Nanobody design against an Arcicella nucleotidyltransferase domain-containing protein

A tyrosine on one of the target's helices is the landmark of this site, offering a ring for nonpolar contact and a hydroxyl for hydrogen bonding. The target is a nucleotidyltransferase domain-containing protein from Arcicella, possibly just one domain of it, and the binder is a nanobody. The structures are models, so every effect on binding is a prediction, not a measurement.

Target sequence: MVDKAFIIKDFTETMKNHYGDRLSKIILYGSYARGDFNEESDIDFLVLLNDEEVRTSKEILNTYKLLYHLTLENNIEISLSAASQKKYELATKAFYRFIKNEGITVYE

Starting nanobody: QVQLQESGGGLVQAGGSLRLSCAASGRSIRILMNGWYRQAPGKERELVATIDIDGIINYADSVRGRFTIARDNAKNTVYLQMNSLNPEDTAVYYCNAFIINRRTGIARLYWGQGTQVTVSS

Co-folded model of the target and the binder:
Amino acid sequence: MVDKAFIIKDFTETMKNHYGDRLSKIILYGSYARGDFNEESDIDFLVLLNDEEVRTSKEILNTYKLLYHLTLENNIEISLSAASQKKYELATKAFYRFIKNEGITVYE
Amino acid sequence: QVQLQESGGGLVQAGGSLRLSCAASGRSIRILMNGWYRQAPGKERELVATIDIDGIINYADSVRGRFTIARDNAKNTVYLQMNSLNPEDTAVYYCNAFIINRRTGIARLYWGQGTQVTVSS
């Protein structure tokens, strides 16, 4: 059985340890934020960094070992997206509007 | 459609050797991490070995010096060479792979079906 609160805590502590002062916010979105998740649902996190330039693919490559272990420990697929905090605040893209509307800030 | 296919298990006498293989298939995949795990009857699944994209390897203390993990990136295949086998190595051996789809950018963990290794005394 997936424990939402534990996964959020485990992920948050892992990101805090990895990023340190670069980490601005973590936002939970998708089915876990809405409450309509099932046993096959990914848990979706947006990690906002203080960096001027952020690319999700680079951050996945920089954190893949952490994601591997988090997935094993929690028996759940974790979807990582990453963005600059400043660019996220200014963004009007549909994806970010969706997250701004439904997302739950789990770290700031 | 990513699949992991394990092979190479079987029955072997103590002191013998086996080589396990785990081939990943799928379109547009990049393997970020491979692992071998094992589970003996009545025990929890335990780490045997991992290898990352930089070739950095980690072994469980119980197999260090006897087992070797290796990877053929051209075939998307990871191997586990098991030497000096003893009855305590008897278990179902599972491979896994943390794989990113190059087209979508989505990374997921995949498991093989498991292959039985039995070491007789």
């Amino acid at each position: 059985m997936v424990d939402k609160a534990f996964i959020i805590k485990d992920f948050t502590e892992t990101m805090k340890n990895h990023y340190g002062d670069r980490l601005s916010k973590i936002i939970l979105y998708g089915s876990y934020a809405r409450g309509d998740f099932n046993e096959e649902s990914d848990i979706d996190f947006l990690v906002l960094l203080n960096d001027e330039e952020v690319r999700t693919s680079k951050e996945i490559l920089n954190t893949y070992k952490l994601l591997y272990h988090l997935t094993l420990e929690n028996n759940i697929e974790i979807s990582l997206s990453a963005a600059s905090q400043k660019k996220y605040e200014l963004a009007t893209k549909a994806f970010y509007r969706f997250i701004k509307n439904e997302g739950i800030t789990v770290y700031e | 459609q990513v699949q992991l296919q394990e092979s190479g298990g079987g029955l072997v006498q103590a002191g013998g050797s086996l080589r396990l293989s785990c081939a990943a298939s799928g379109r547009s995949i990049r393997i970020l991490m491979n692992g071998w795990y094992r589970q003996a009857p009545g025990k929890e699944r335990e780490l045997v070995a991992t290898i990352d994209i930089d070739g950095i390897i980690n072994y469980a203390d119980s197999v260090r010096g006897r087992f070797t993990i290796a990877r053929d990136n051209a075939k998307n295949t990871v191997y586990l060479q098991m030497n000096s086998l003893n009855p305590e190595d008897t278990a179902v051996y599972y491979c896994n792979a943390f794989i990113i789809n190059r087209r979508t950018g989505i990374a997921r963990l995949y498991w093989g079906q498991g292959t039985q290794v039995t070491v007789s005394s």

The landmark is target Tyr68. Numbering is sequential along each chain and follows no antibody scheme. Every mutation is in the nanobody, and each trial is built on and compared with the best design so far.

If the binder undergoes Leu109His in CDR3, its complex is predicted to form far less readily. The leucine lies against target Tyr68, Thr71 and Leu72, with a backbone hydrogen bond to Glu77. Histidine yields no reliable pose, probably because a polar ring suits this largely nonpolar patch poorly.

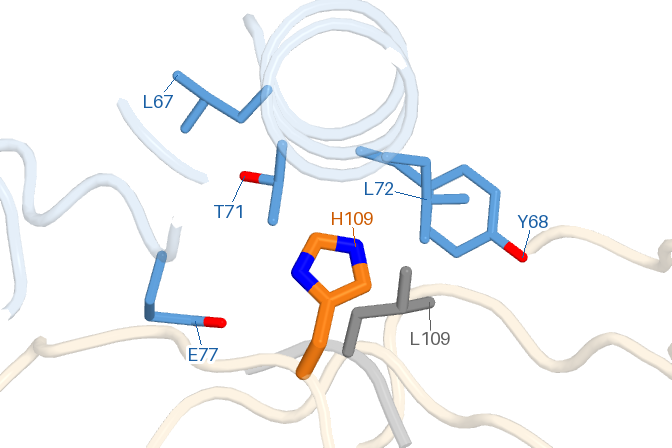
Leu109His near target Tyr68, Thr71 and Leu72, with the old side chain gray, the new one orange and target residues blue. Only one of the repeated predictions is pictured each time, with dashes for its possible hydrogen bonds; some don't hold up in repeat predictions, and the text doesn't count them.

With Met33His/Asn34Arg in CDR1, modelled binding drops steeply. Met33 rests on target Tyr64 and Tyr68, while Asn34 only grazes Tyr68. The variant cannot be placed with confidence, and either the lost methionine or the bulky new charge could be responsible.

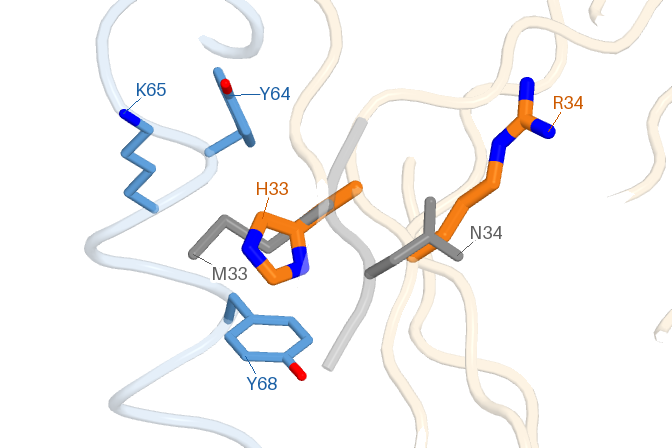
Met33His/Asn34Arg beside target Tyr64, Lys65 and Tyr68.

Gly105Glu in CDR3 brings a predicted gain in complex formation. The glycine merely brushes target Ile60, whereas the glutamate forms a salt bridge with Arg55 and lies against Ser57, hydrogen bonding to it. An acid seems to reach polar partners that glycine leaves unused. This becomes the best design so far.

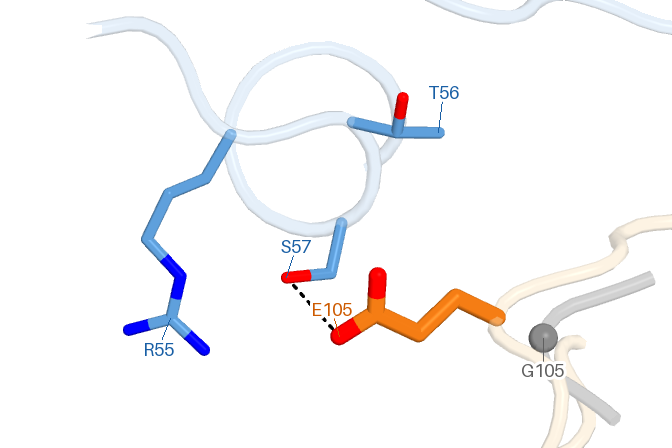
Gly105Glu with target Arg55, Thr56 and Ser57.

Under Asn34Ile/Phe98Ser, in CDR1 and CDR3, the modelled interaction is strongly disfavoured. Asn34 makes little contact, but Phe98 sits among target Tyr64, Leu67 and Tyr68. No dependable pose emerges. Losing that ring is the likelier cause, though the mutations are not tested separately.

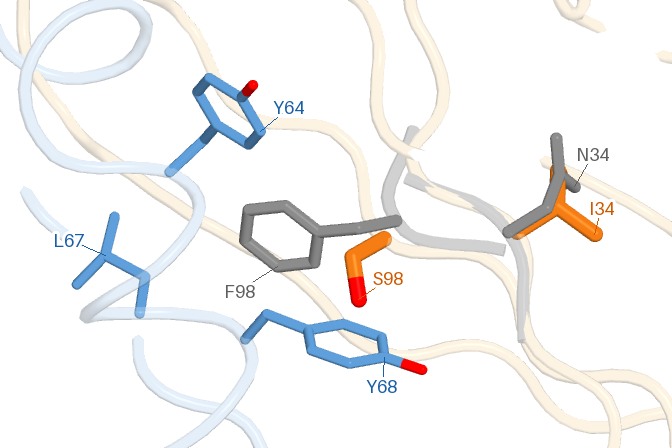
Asn34Ile/Phe98Ser laid onto the earlier design's pose, near target Tyr64, Leu67 and Tyr68.

Per the model, binding after Ile100Lys/Arg108Pro in CDR3 moves sharply downward. Ile100 contacts target Ser57 and Ile60, and Arg108 pairs with Asp42 and leans on Glu77. The model finds no convincing arrangement for the variant. Lysine puts charge beside a nonpolar residue, and proline removes a salt bridge and constrains the backbone, so either could do harm.

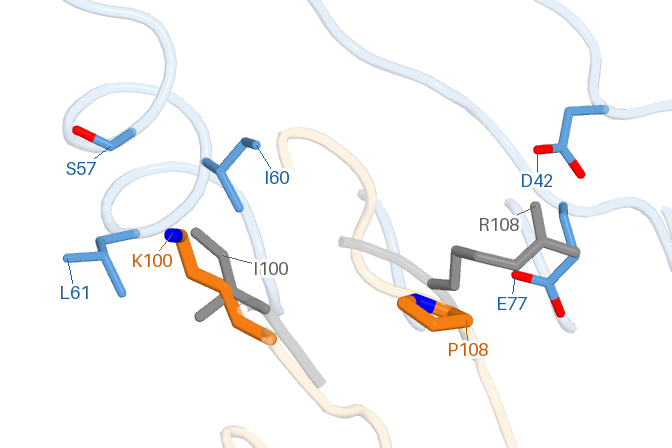
Ile100Lys/Arg108Pro with target Asp42, Ser57, Ile60 and Glu77.

In the Met33Leu variant, predicted recognition is poorer than in the best design so far. Leucine touches the same target residues, Tyr64 and Tyr68, while binder Arg108 loses its packing against Glu77. Unbranched methionine may fit the rings better, though the contacts do not settle this.

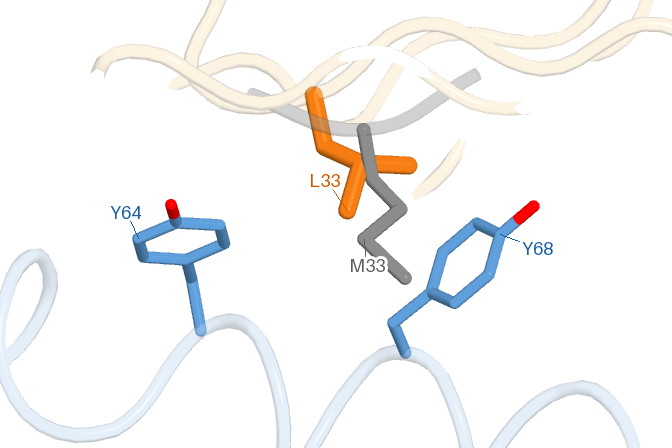
Met33Leu against target Tyr64 and Tyr68.

If the binder undergoes Thr50Leu in CDR2, the complex is expected to form about as readily. Leucine turns a glancing contact with target Tyr68 into proper packing, and binder Met33 reaches Lys65. The added contact brings no clear benefit, and Thr50 stays.

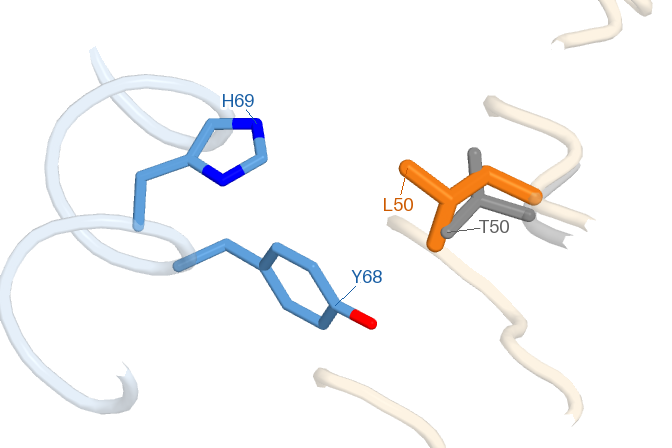
Thr50Leu near target Tyr68 and His69.

With Thr50Met, binding drops in the model. Methionine only skims target Tyr68 and His69, although binder Met33 again reaches Lys65. The longer chain may take up room without finding a snug fit.

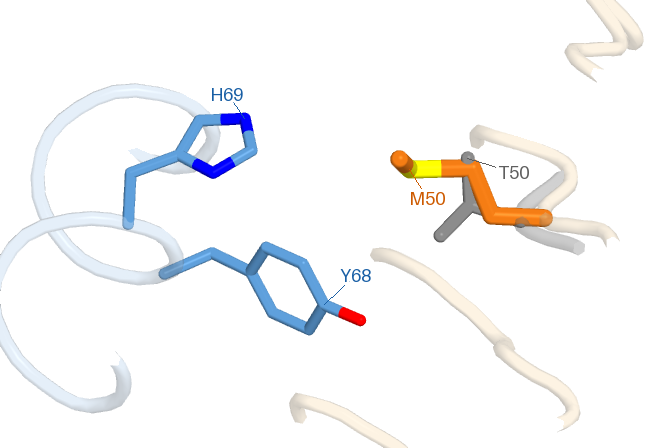
Thr50Met near target Tyr68 and His69.

Leu32Met in CDR1 brings a predicted loss in complex formation. Methionine keeps leucine's contact with target Tyr64 and adds Leu61, but binder Glu105 loses its hydrogen bond to Ser57. That lost bond, or methionine's greater flexibility, may outweigh the extra reach.

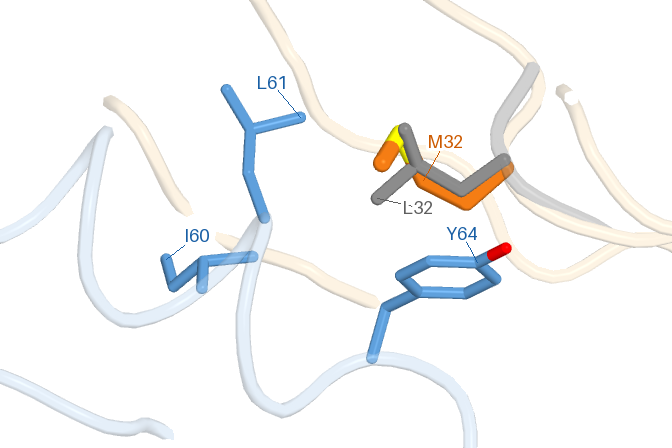
Leu32Met with target Ile60, Leu61 and Tyr64.

Under Ile100Phe, the modelled interaction is favoured. The ring retains target Ser57 and Ile60 and also covers Thr56. Elsewhere in CDR3, Glu105 trades its Ser57 contacts for packing against Thr56 and a backbone hydrogen bond to Ser81. Binder Ala107 gains a backbone-to-backbone hydrogen bond with target Leu80, while binder Leu109 loses its bond to Glu77. The broader side chain appears to fill the helix surface and seat the loop along the target's strand. Phe100 joins Glu105 in the best design so far.

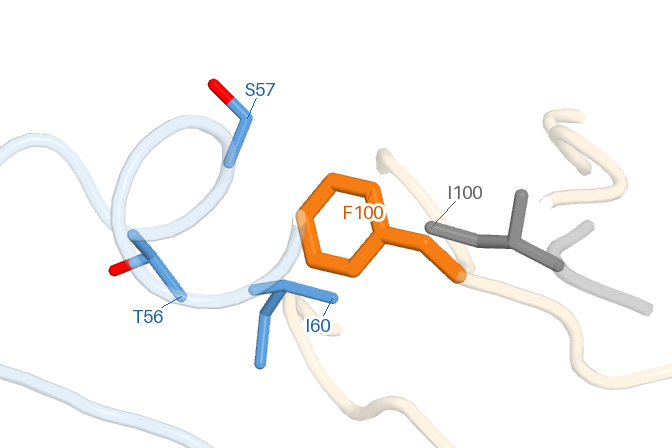
Ile100Phe against target Thr56, Ser57 and Ile60.

Per the model, binding after Asn96Leu/Arg108Lys in CDR3 moves upward. Leu96 gives up asparagine's hydrogen bond to target Tyr68 but stays against that residue. Lys108 keeps the Asp42 salt bridge and Ser79 contact while leaving Glu77. Binder Met33 picks up Lys65, and binder Thr50 loses contact with Tyr68. A nonpolar neighbour for the tyrosine or a slimmer cation could explain the gain, and neither is isolated. Both mutations are carried forward.

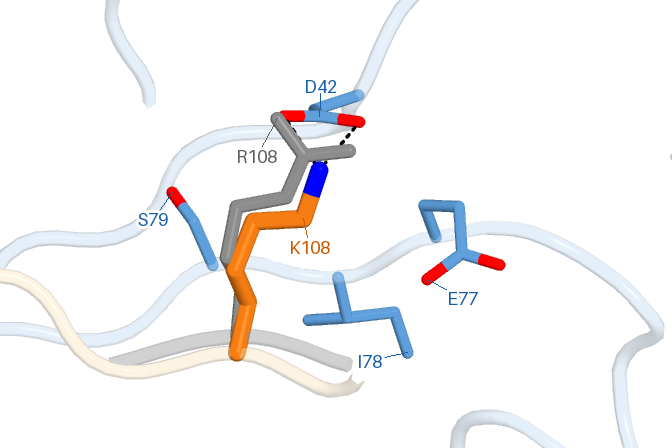
Arg108Lys with target Asp42, Glu77, Ile78 and Ser79.

In the Ala107Ile variant, predicted recognition is much poorer. Isoleucine preserves alanine's contact with target Ile60 and backbone bond to Leu80, and adds packing against Leu80. Binder Leu32 gains Ile60 while Met33 loses Lys65. The space between the target's helix and strand may be too tight for a branched side chain.

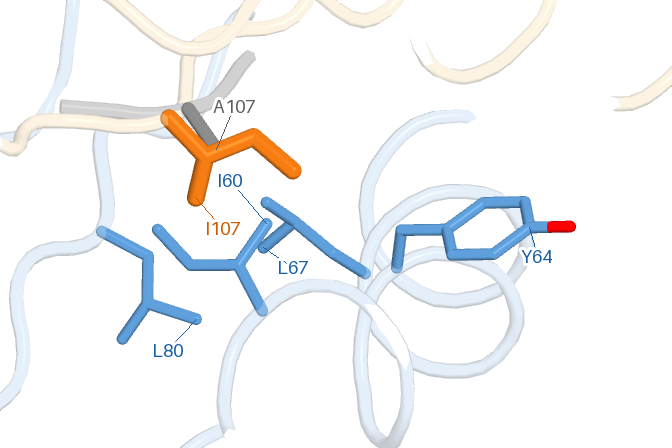
Ala107Ile among target Ile60, Tyr64, Leu67 and Leu80.

If the binder undergoes Arg30Val/Met33Lys in CDR1, the complex is predicted to form less readily. Valine does not maintain arginine's contact with target Leu61, and Lys33 keeps Tyr68 but loses Tyr64 and Lys65. Binder Asp52 gains a hydrogen bond to Tyr64 and stops packing against Lys65. Thinner coverage of the helix, or like charges near target Lys65, could be the cause.

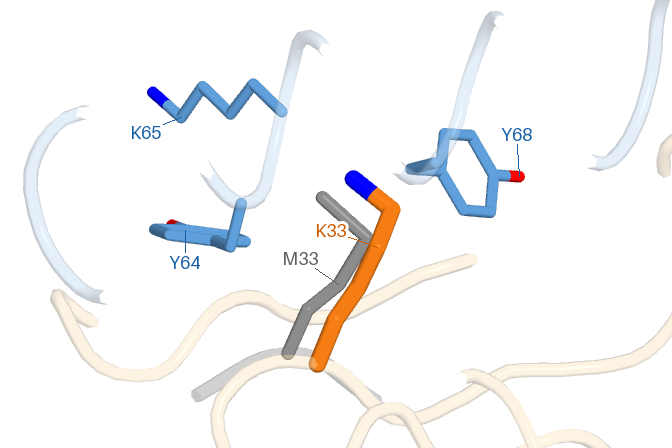
Met33Lys beside target Tyr64, Lys65 and Tyr68.

With Ala107Leu, modelled binding falls steeply. Leucine keeps the target Ile60 contact and Leu80 backbone bond and extends to Tyr64 and Leu67. Binder Ile106 gains Ser79, but Leu96 and Leu109 both come off target Tyr68, and Met33 off Lys65. As with isoleucine, bulk here seems to push other parts of the interface out of place.

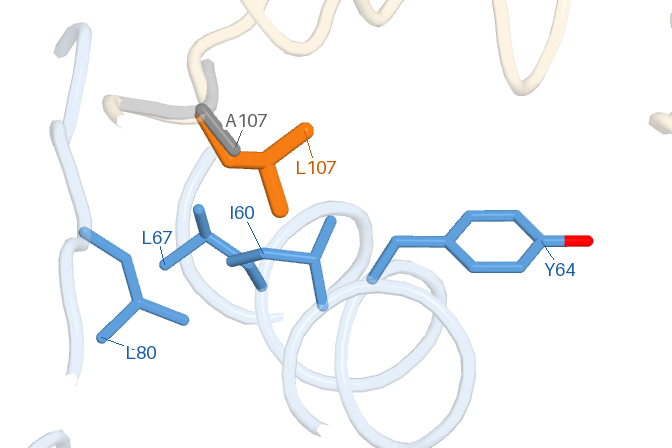
Ala107Leu among target Ile60, Tyr64, Leu67 and Leu80.

Ile53Leu in CDR2 brings a large predicted loss in complex formation. Both isomers touch target Leu61, and the only contact lost is between binder Met33 and target Lys65. The contacts do not explain so large an effect.

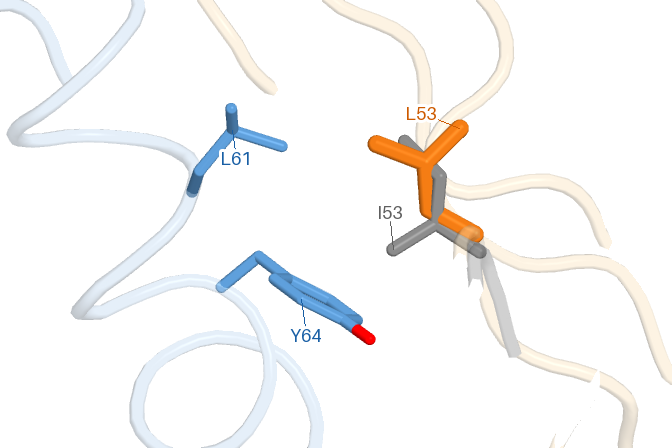
Ile53Leu near target Leu61 and Tyr64.

Under Phe100Gln, the modelled interaction is strongly disfavoured. Glutamine holds only target Ser57, giving up Thr56 and Ile60. Binder Leu32 shifts from Tyr64 to Ile60, Met33 loses Lys65 and Tyr68, and framework residues Arg45 and Leu47 meet target Leu72 and Tyr68 respectively. This suggests that the nanobody shifts when a polar chain replaces the nonpolar ring.

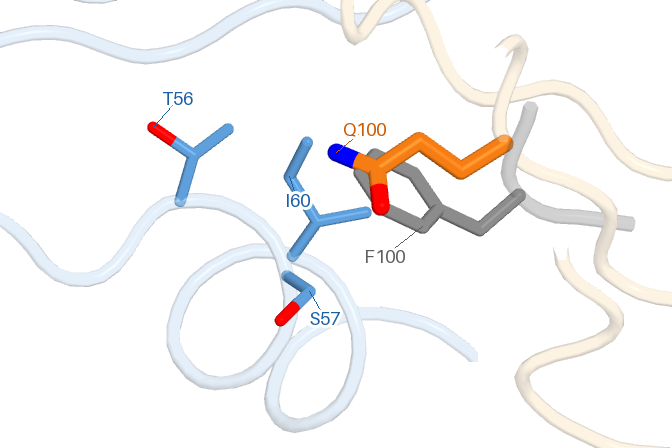
Phe100Gln against target Thr56, Ser57 and Ile60.

Per the model, binding after Phe98Tyr/Phe100His moves far downward. Tyr98 keeps target Tyr64, Leu67 and Tyr68, while His100 keeps Ser57 and Ile60 but loses Thr56. Binder Asp52 gains packing and a hydrogen bond with Tyr64. Glu105 returns to Ser57 and loses its Ser81 bond, Ile106 leaves target Phe95, and Ala107 leaves Ile60. Both rings become more polar, which may unsettle CDR3, but their effects cannot be separated.

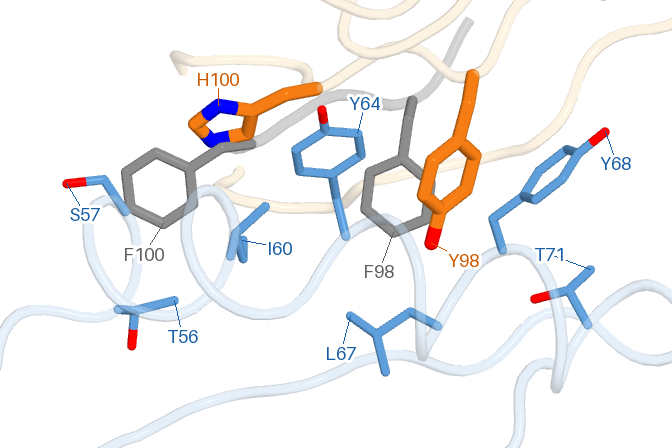
Phe98Tyr/Phe100His with target Thr56, Ser57, Ile60, Tyr64, Leu67 and Tyr68.

The best design overall is Asn96Leu/Ile100Phe/Gly105Glu/Arg108Lys. Its modelled interface is confident, and it is predicted to bind far better than the starting nanobody.

Final nanobody: QVQLQESGGGLVQAGGSLRLSCAASGRSIRILMNGWYRQAPGKERELVATIDIDGIINYADSVRGRFTIARDNAKNTVYLQMNSLNPEDTAVYYCLAFIFNRRTEIAKLYWGQGTQVTVSS

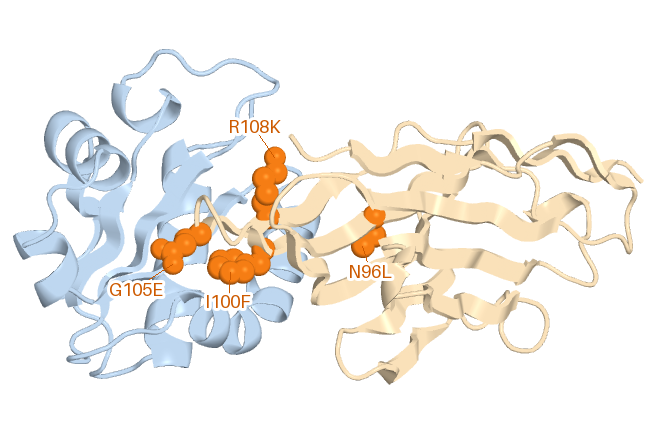
The final complex, with the target pale blue, the binder pale orange and side chains that differ from the start as orange spheres.

The predictions favour a binder that covers the target's helix from Thr56 to Leu72 with closely fitted nonpolar side chains. Binder Leu32, Met33, Leu96, Phe98 and Leu109 gather around target Tyr64 and Tyr68, with framework Tyr37 hydrogen bonding to Tyr68. Binder Ile53 meets target Leu61, and position 100 does best as phenylalanine over Thr56, Ser57 and Ile60.

At the edge, the models favour an acid at binder position 105, which pairs with target Lys93 in the final design. They also retain a cation at 108 for target Asp42, and binder Asp52 opposite target Lys65. A small residue at 107 is preferred where the backbone bonds to target Leu80. The predictions argue against bulk at 107, polar replacements at 100 or 109, and even conservative swaps at 32, 33 and 53. Extra contacts alone do not make a better predicted binder.